The starting design is a 69-residue minibinder that lies against its target, an acyl dehydratase from Desulfobacterales, by pairing two strands with the target's own.

Target sequence: MGKKYFEDLYDGEHLNCQPVLMTKEAIIEFGKQFDPQPFHIDENAAKKSIFDGLVASSLHTLSACTLVVVEAQGNLAILSGVGMHEVNMFNPVRPGDTLSVEAWWTELKRESKGLPS

Starting binder: LPPGVRPARARLVVVVLDDRGPDPEAREAALDVIRRIRYVEALREIFRRNPDASVVDVASADFPVERRR

Folding the sequences together gives this model.
């Protein structure tokens, strides 16, 4: 399995990401370290919040996704860090949730010179 | 970006496979976002296989990838 470069990717190519179990202990530990809002670290405070229970930091969810995406990329020649865009959050993550990360390469900015030759 | 590097964009959909029951409004909102990025069929297949799945996040991640040379 040799190193992969940009030309080895194609639009619609699915990345095979492993699931992520979001345990209560991991949620609290991440919150305490990186996003110590009461509803991420204190079950009683979380119960009184609009979430009605403990929820993971959105940063935790994004970090977990980045992990399994990077693992699914194989030996891809990445130069630098990842940029995240158009993040739309629909539902919170709760203790015991298993995340399935579905990812596809898209909008690959290629040279358009492949026309009529 | 430096010459010889191109941005590779990945679309990400994060789904909980739990049987908490579907949230139709969140599901439709996620499909609307996905329709704008042209890969809705993959998400519909996820929901077909996992009728109780809930969408958590939809995002884009750009990876600067070296060109072959």
């Amino acid at each position: 399995m040799g190193k992969k470069y940009f030309e080895d990717l194609y639009d619609g190519e699915h990345l095979n990401c492993q699931p992520v179990l979001m345990t209560k202990e991991a949620i609290i530990e991440f919150g305490k370290q990186f996003d110590p809002q009461p509803f991420h670290i204190d079950e009683n405070a979380a119960k009184k919040s609009i979430f009605d229970g403990l929820v993971a930091s959105s940063l935790h969810t994004l970090s977990a996704c980045t992990l399994v995406v990077v693992e699914a990329q194989g030996n891809l020649a990445i130069l630098s860090g990842v940029g995240m865009h158009e993040v739309n959050m629909f539902n919170p993550v709760r203790p015991g949730d298993t995340l399935s990360v579905e990812a596809w390469w898209t909008e690959l900015k290629r040279e358009s010179k492949g026309l009529p030759s | 970006l430096p010459p010889g590097v191109r941005p590779a964009r990945a679309r990400l959909v994060v789904v909980v496979l739990d049987d908490r029951g579907p949230d139709p409004e969140a599901r439709e909102a996620a499909l609307d976002v996905i329709r704008r990025i042209r890969y809705v069929e993959a998400l519909r297949e996820i929901f077909r296989r996992n009728p109780d799945a809930s969408v958590v996040d939809v995002a884009s991640a750009d990876f600067p990838v070296e060109r072959r040379r």

The binder's first strand, Arg9 to Leu17, runs along target residues Thr98 to Thr106. Its second, Val55 to Pro64, follows the target from Asn91 back to Leu79, and its tail reaches the target's Tyr5 to Asp8. One binder helix rests against the target's Phe90, the other against Trp104. Every structure and outcome here is computed, reflecting a model's picture of the interface rather than an experiment. Each mutant is built on the best design so far, called the reference, and compared with it.

Introducing a swap of valine 65 to proline greatly decreases the binder's predicted affinity. This tail valine nestles against the target's Tyr5, Phe6 and Leu76, whereas the mutant cannot be placed reliably. Proline restricts the backbone, which may keep the tail from settling into that hydrophobic patch.

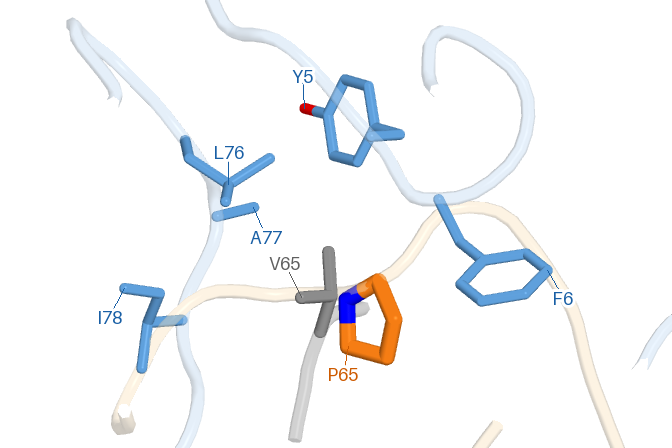
Valine 65 to proline, overlaid on the earlier pose near target Tyr5, Phe6 and Leu76, with the old side chain gray, the new one orange and target residues blue. In every panel, a dashed line is a polar contact in that particular model; the text counts only contacts that most of the models share.

After alanine 10 to methionine, the binder is predicted to bind as before. Alanine in the first strand touches only the target's Trp105, while methionine also reaches Leu15, Val69 and Ala103. There seems to be room for a larger side chain, but filling it brings no clear benefit, so alanine stays.

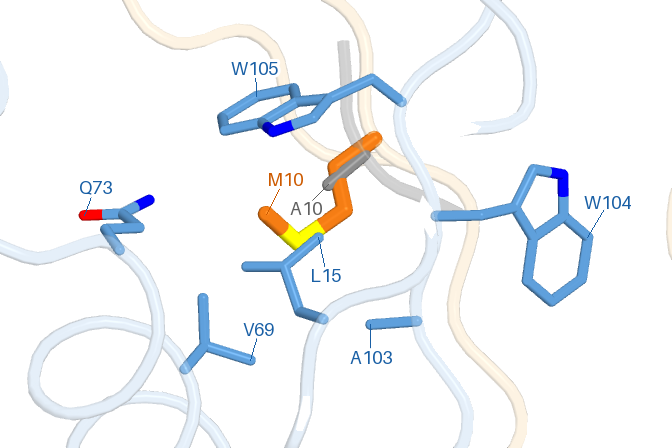
Alanine 10 to methionine beside target Leu15, Val69, Ala103 and Trp105.

The model suggests that arginine 9 to threonine lowers affinity. The arginine pairs its backbone with the target's Thr106 and forms a salt bridge with Glu107. Threonine is short and neutral, so it cannot supply that bridge, but the mutant's position is too uncertain to establish the cause.

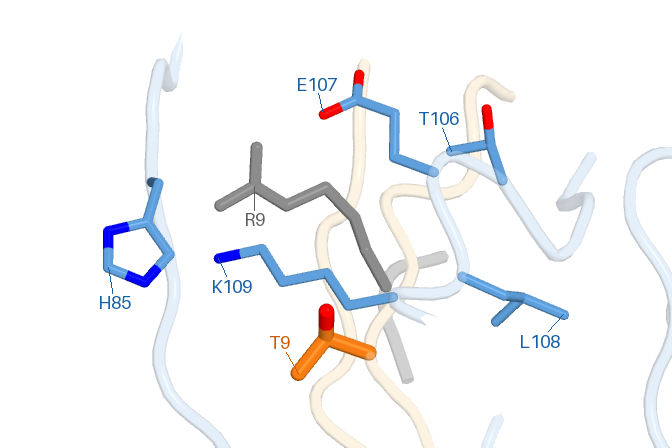
Arginine 9 to threonine, overlaid on the earlier pose near target Thr106 and Glu107.

Introducing arginine 6 to lysine with aspartate 62 to serine sharply decreases predicted affinity. In the reference, the binder's Arg6 lies against target Phe6 and hydrogen-bonds to the backbone of Lys109. Its Asp62, in the second strand, pairs with target Gly83 and hydrogen-bonds to His85. No dependable arrangement emerges for the mutant, and either swap could be responsible.

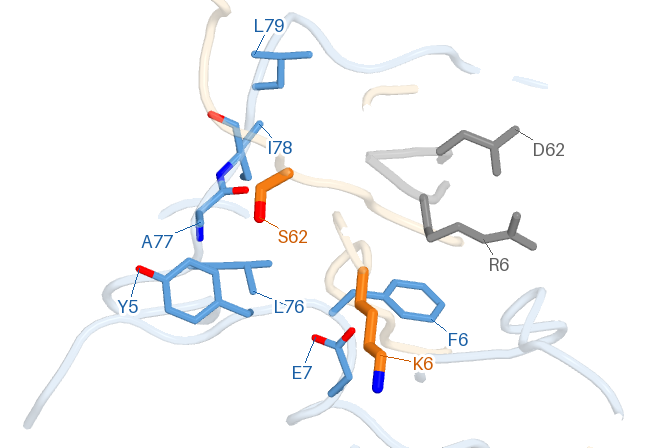
Arginine 6 to lysine and aspartate 62 to serine, overlaid on the earlier pose, with target Tyr5 to Glu7 and Leu76 to Leu79.

After alanine 29 to leucine and glutamate 66 to leucine, the binder is predicted to bind more loosely. Ala29, in the first helix, touches the target's Phe90, while Glu66 ties the tail to target Phe6 and Ala77 through backbone hydrogen bonds. Leucine could in principle keep such contacts, but the mutant's placement is unresolved and the loss goes unexplained.

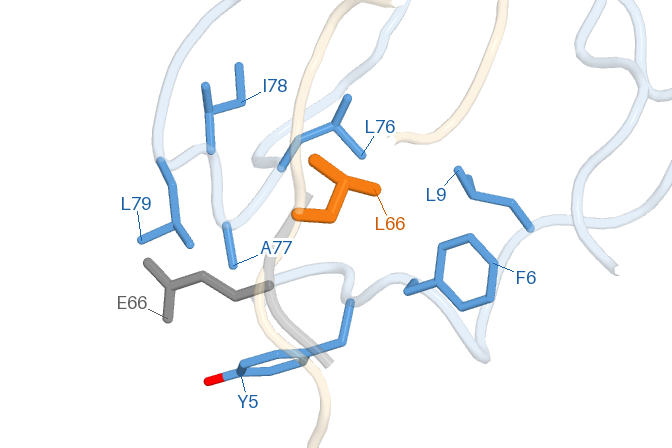
Glutamate 66 to leucine near target Tyr5, Phe6 and Ala77.

The model suggests that arginine 20 to lysine with aspartate 62 to glutamine leaves affinity far lower. The loop arginine forms a salt bridge with the target's Asp97, and lysine preserves its charge. Glutamine puts a longer, neutral side chain beside target His85. Again the complex is poorly defined, and the two effects cannot be separated.

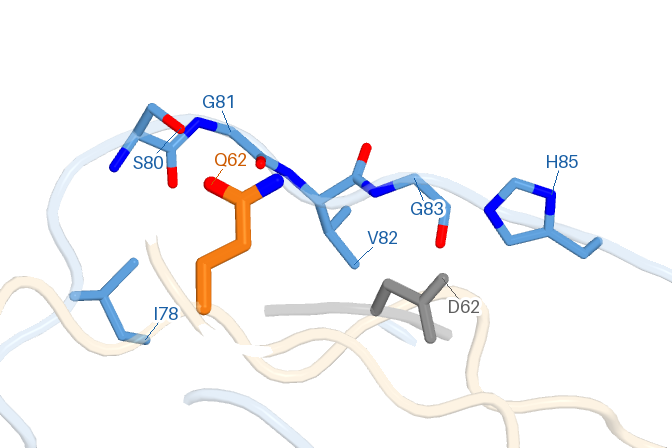
Aspartate 62 to glutamine, overlaid on the earlier pose near target Gly83 and His85.

Introducing alanine 29 to arginine increases predicted affinity. Like alanine, arginine touches the target's Phe90, but it also hydrogen-bonds to that residue's backbone. A long side chain with a polar tip plausibly anchors the helix better, even though hydrogen bonds to target Thr98 and Thr106 disappear elsewhere. This mutant becomes the reference.

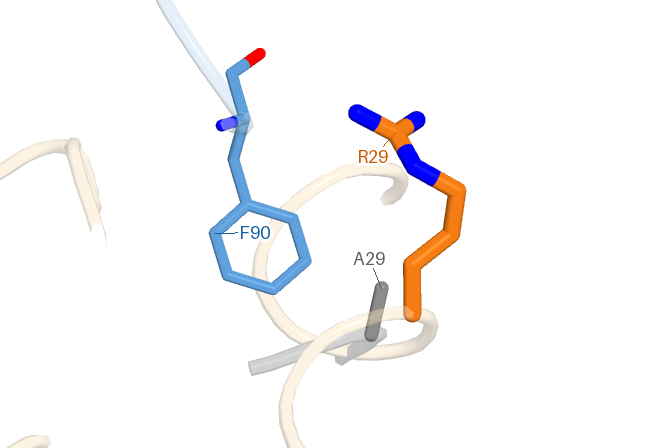
Alanine 29 to arginine beside target Phe90.

After arginine 20 to glycine, the binder is expected to bind more loosely. The arginine lies along the target's Arg94 and Asp97, forming a salt bridge with the latter, while glycine makes no lasting contact. Losing the bridge, and perhaps loosening the loop, could explain the drop. Arg20 stays.

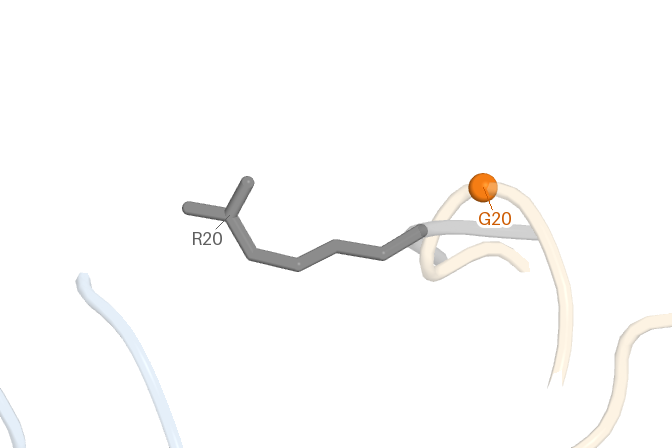
Arginine 20 to glycine, with the old binder overlaid on the new pose and no target residue close enough to draw.

The model suggests that arginine 67 to glutamate leaves affinity higher than before. This tail arginine forms a salt bridge with the target's Glu7 but sits near the positive Arg110. Glutamate reverses the arrangement, lying against Arg110 and bridging to it while facing a like charge in Glu7. Arg110 appears to be the more useful partner, and the swap joins Arg29 in the reference.

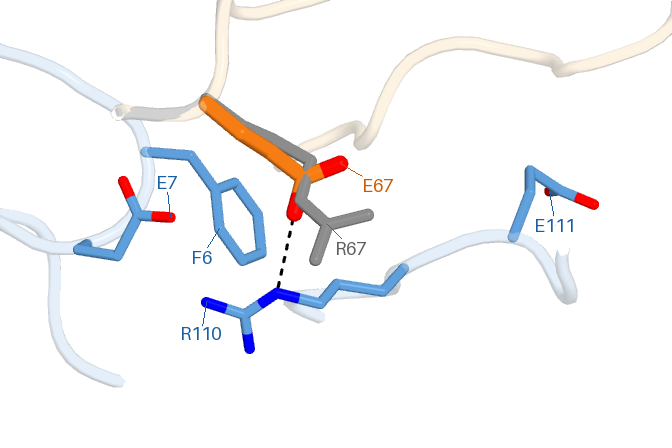
Arginine 67 to glutamate with target Glu7 and Arg110.

Introducing aspartate 62 to histidine decreases predicted affinity. Histidine keeps the backbone pairing with the target's Gly83 but only leans against His85, where aspartate makes a hydrogen bond. The binder also shifts, and its Arg9 loses a backbone bond it has by now formed with target Lys109. A short, acidic side chain seems better suited to position 62, consistent with the earlier serine and glutamine mutants.

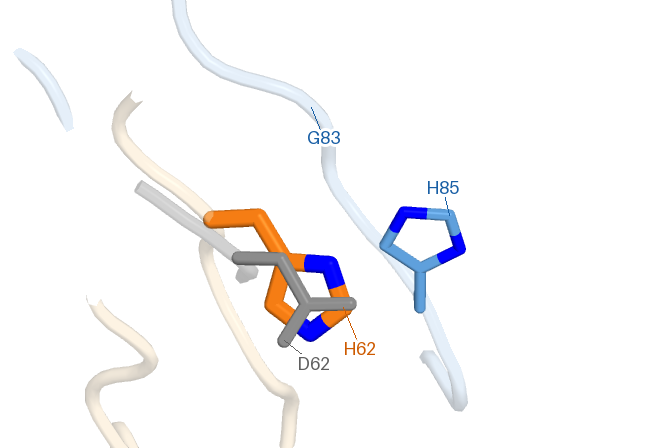
Aspartate 62 to histidine beside target Gly83 and His85.

After valine 55 to aspartate, the binder is predicted to bind much more loosely. At the start of the second strand, valine covers the target's Phe90 and hydrogen-bonds through its backbone to Asn91. Aspartate engages Asn91 but leaves Phe90, and the binder's Asp23 and Ser54 lose their bonds to Asn91. A charged group is probably a poor substitute for hydrophobic contact with the ring.

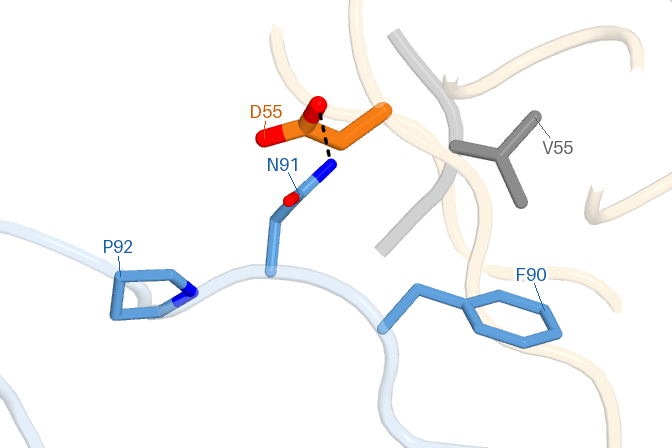
Valine 55 to aspartate near target Phe90 and Asn91.

The model suggests that valine 13 to arginine with glutamate 67 to glutamine leaves affinity far lower. In the reference, the binder's Val13 both pairs with and lies against target Trp104. Arginine puts bulk and charge there, while glutamine gives up the charge that bridges to target Arg110. Both are plausible costs, but the mutant has no trustworthy placement to examine.

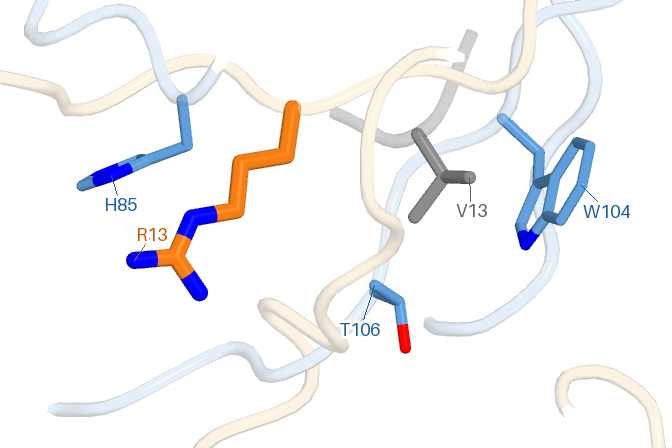
Valine 13 to arginine, overlaid on the earlier pose near target His85, Trp104 and Thr106.

Introducing arginine 9 to methionine with aspartate 57 to leucine increases predicted affinity. Met9 keeps the backbone bond to the target's Lys109 without placing a positive charge beside it. In the second strand, Asp57 touches only target Met89, whereas leucine also reaches Leu62, a natural hydrophobic partner. Either swap may account for the gain, and both enter the reference. The earlier threonine also removed the charge at position 9, but in a design where Arg9 bridged to target Glu107.

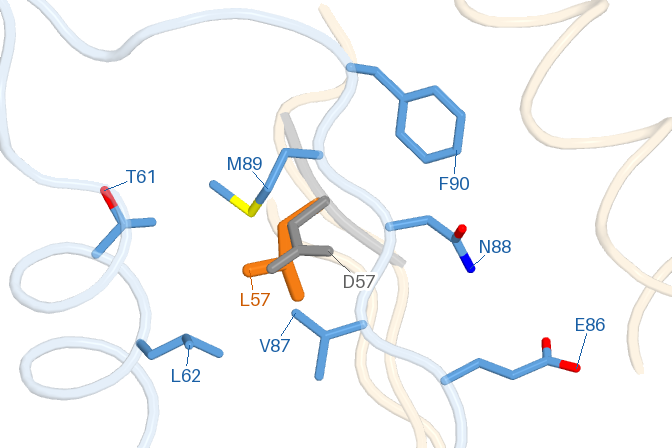
Aspartate 57 to leucine near target Leu62 and Met89.

After valine 58 to leucine, the binder is expected to bind as before. Both residues pair their backbone with the target's Asn88 and rest against Phe90. The extra carbon finds no new partner, and the reference keeps valine.

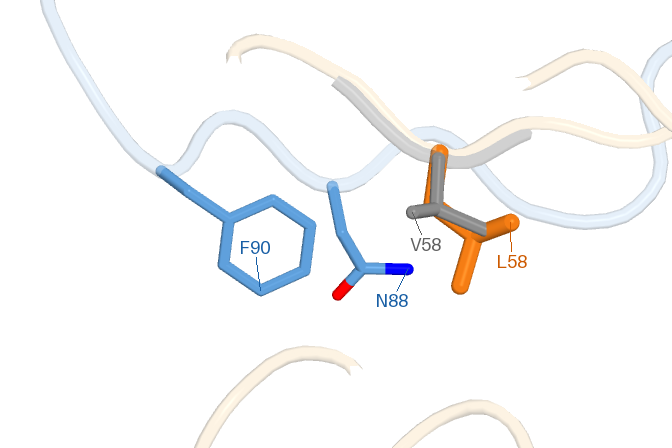
Valine 58 to leucine beside target Asn88 and Phe90.

The model suggests that isoleucine 46 to threonine with proline 64 to leucine lowers affinity. In the second helix, Ile46 touches the target's Glu102 and Trp104, but the smaller, polar threonine loses Trp104. Leu64 adds a backbone bond to target Ser80 and contact with Val82, while its binder neighbours Phe63, Val65 and Glu66 lose contacts. The cost could come from either site.

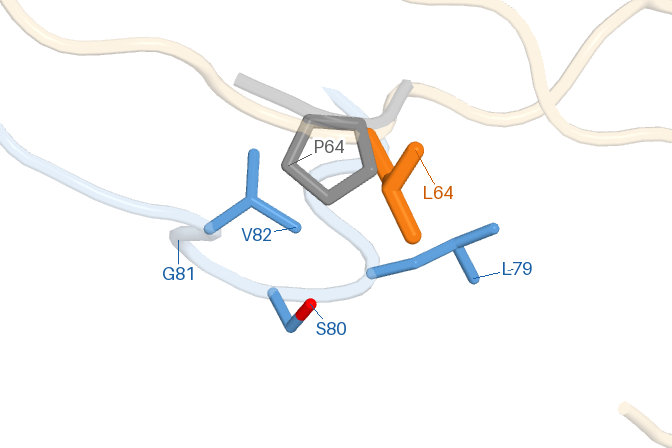
Proline 64 to leucine near target Leu79, Ser80 and Val82.

Introducing valine 15 to asparagine greatly decreases predicted affinity. Valine pairs with the target's Glu102 and lies against Trp104. Asparagine leaves the ring and pairs with Ser100, as this position did in the starting design, while the binder's Met9 and Arg11 lose backbone bonds to target Lys109 and Thr106. The first strand appears to slip by two residues, perhaps because asparagine is polar and less suited to strands.

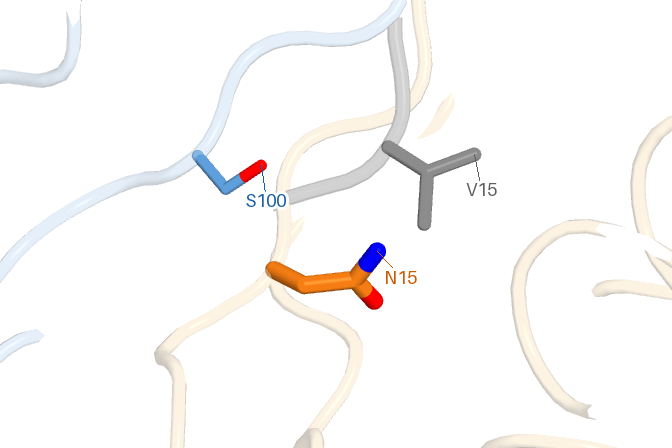
Valine 15 to asparagine near target Ser100, with the old binder overlaid on the new pose.

After valine 58 to leucine and proline 64 to glutamate, the binder is predicted to bind as before. Leu58 again keeps valine's contacts. Glu64 adds hydrogen bonds to the target's Ser80 and touches Val82, but the binder's Phe63 lets go of Val82 and its Val65 leaves target Tyr5. Gains and losses may cancel, and neither swap is kept. Proline thus seems dispensable, which hints that Thr46 contributed to the earlier loss.

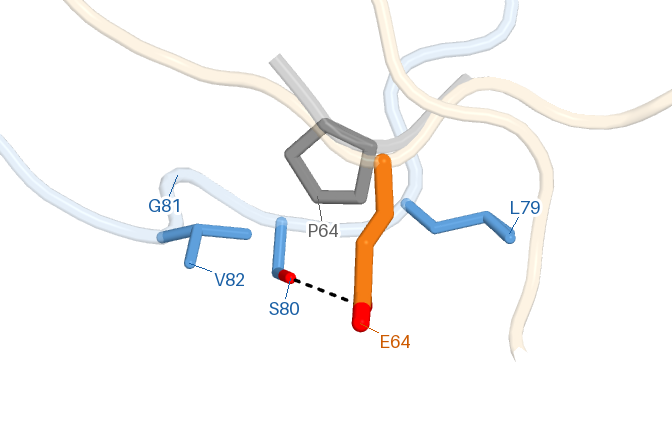
Proline 64 to glutamate near target Leu79, Ser80 and Val82.

The model suggests that valine 33 to alanine with valine 56 to tyrosine leaves affinity far lower. Shortening position 33 removes the first helix's contact with the target's Asn88. Tyr56 keeps valine's contacts with target Phe90 and Val93, spreads to Asn91, Pro92 and Leu99, and hydrogen-bonds to Asp97, while the binder's Asp19 loses its bond to target Thr98. The weakened helix contact or crowding by tyrosine could be responsible, so a wider footprint is no guarantee of improvement.

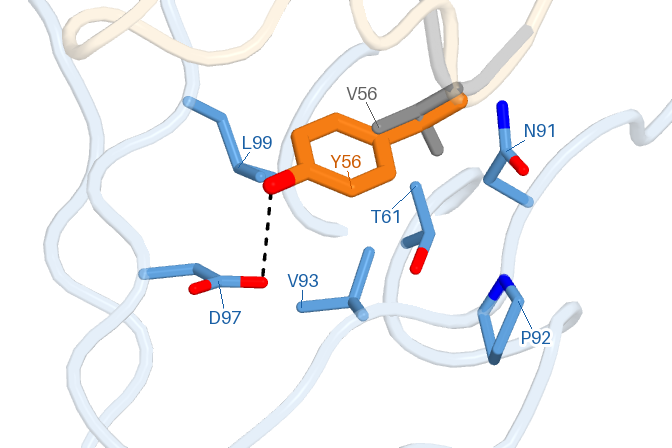
Valine 56 to tyrosine near target Asn91, Pro92, Val93, Asp97 and Leu99.

The best design overall carries alanine 29 to arginine, arginine 67 to glutamate, arginine 9 to methionine and aspartate 57 to leucine. It is predicted to bind far better than the start, with a confidently modelled interface.

Final binder: LPPGVRPAMARLVVVVLDDRGPDPEARERALDVIRRIRYVEALREIFRRNPDASVVLVASADFPVEERR

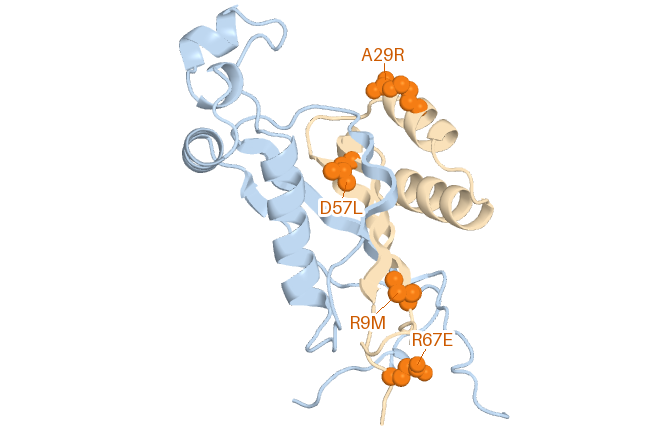
The final complex, with the target pale blue, the binder pale orange and the side chains that differ from the start as orange spheres.

For this target, the predictions favor two well-paired strands backed by modest hydrophobic side chains. Binder Val13, Val15 and Ile46 cover the target's Trp104, while Val55 and either valine or leucine at 58 cover Phe90. Val65 fits against target Tyr5, Phe6 and Leu76. Leucine at 57, facing target Leu62 and Met89, is favored together with methionine at 9, though their separate contributions are unknown.

Polar side chains are favored where they have a specific partner: binder Arg29 with the backbone of target Phe90, Arg20 with Asp97, Asp62 with His85, and Glu67 with Arg110 and, in the final model, Lys113. Extra contacts at positions 10 and 64 bring no clear predicted gain. The predictions argue against polar or charged replacements for the valines at 15 and 55, proline at 65, glycine at 20, and replacing the aspartate at 62.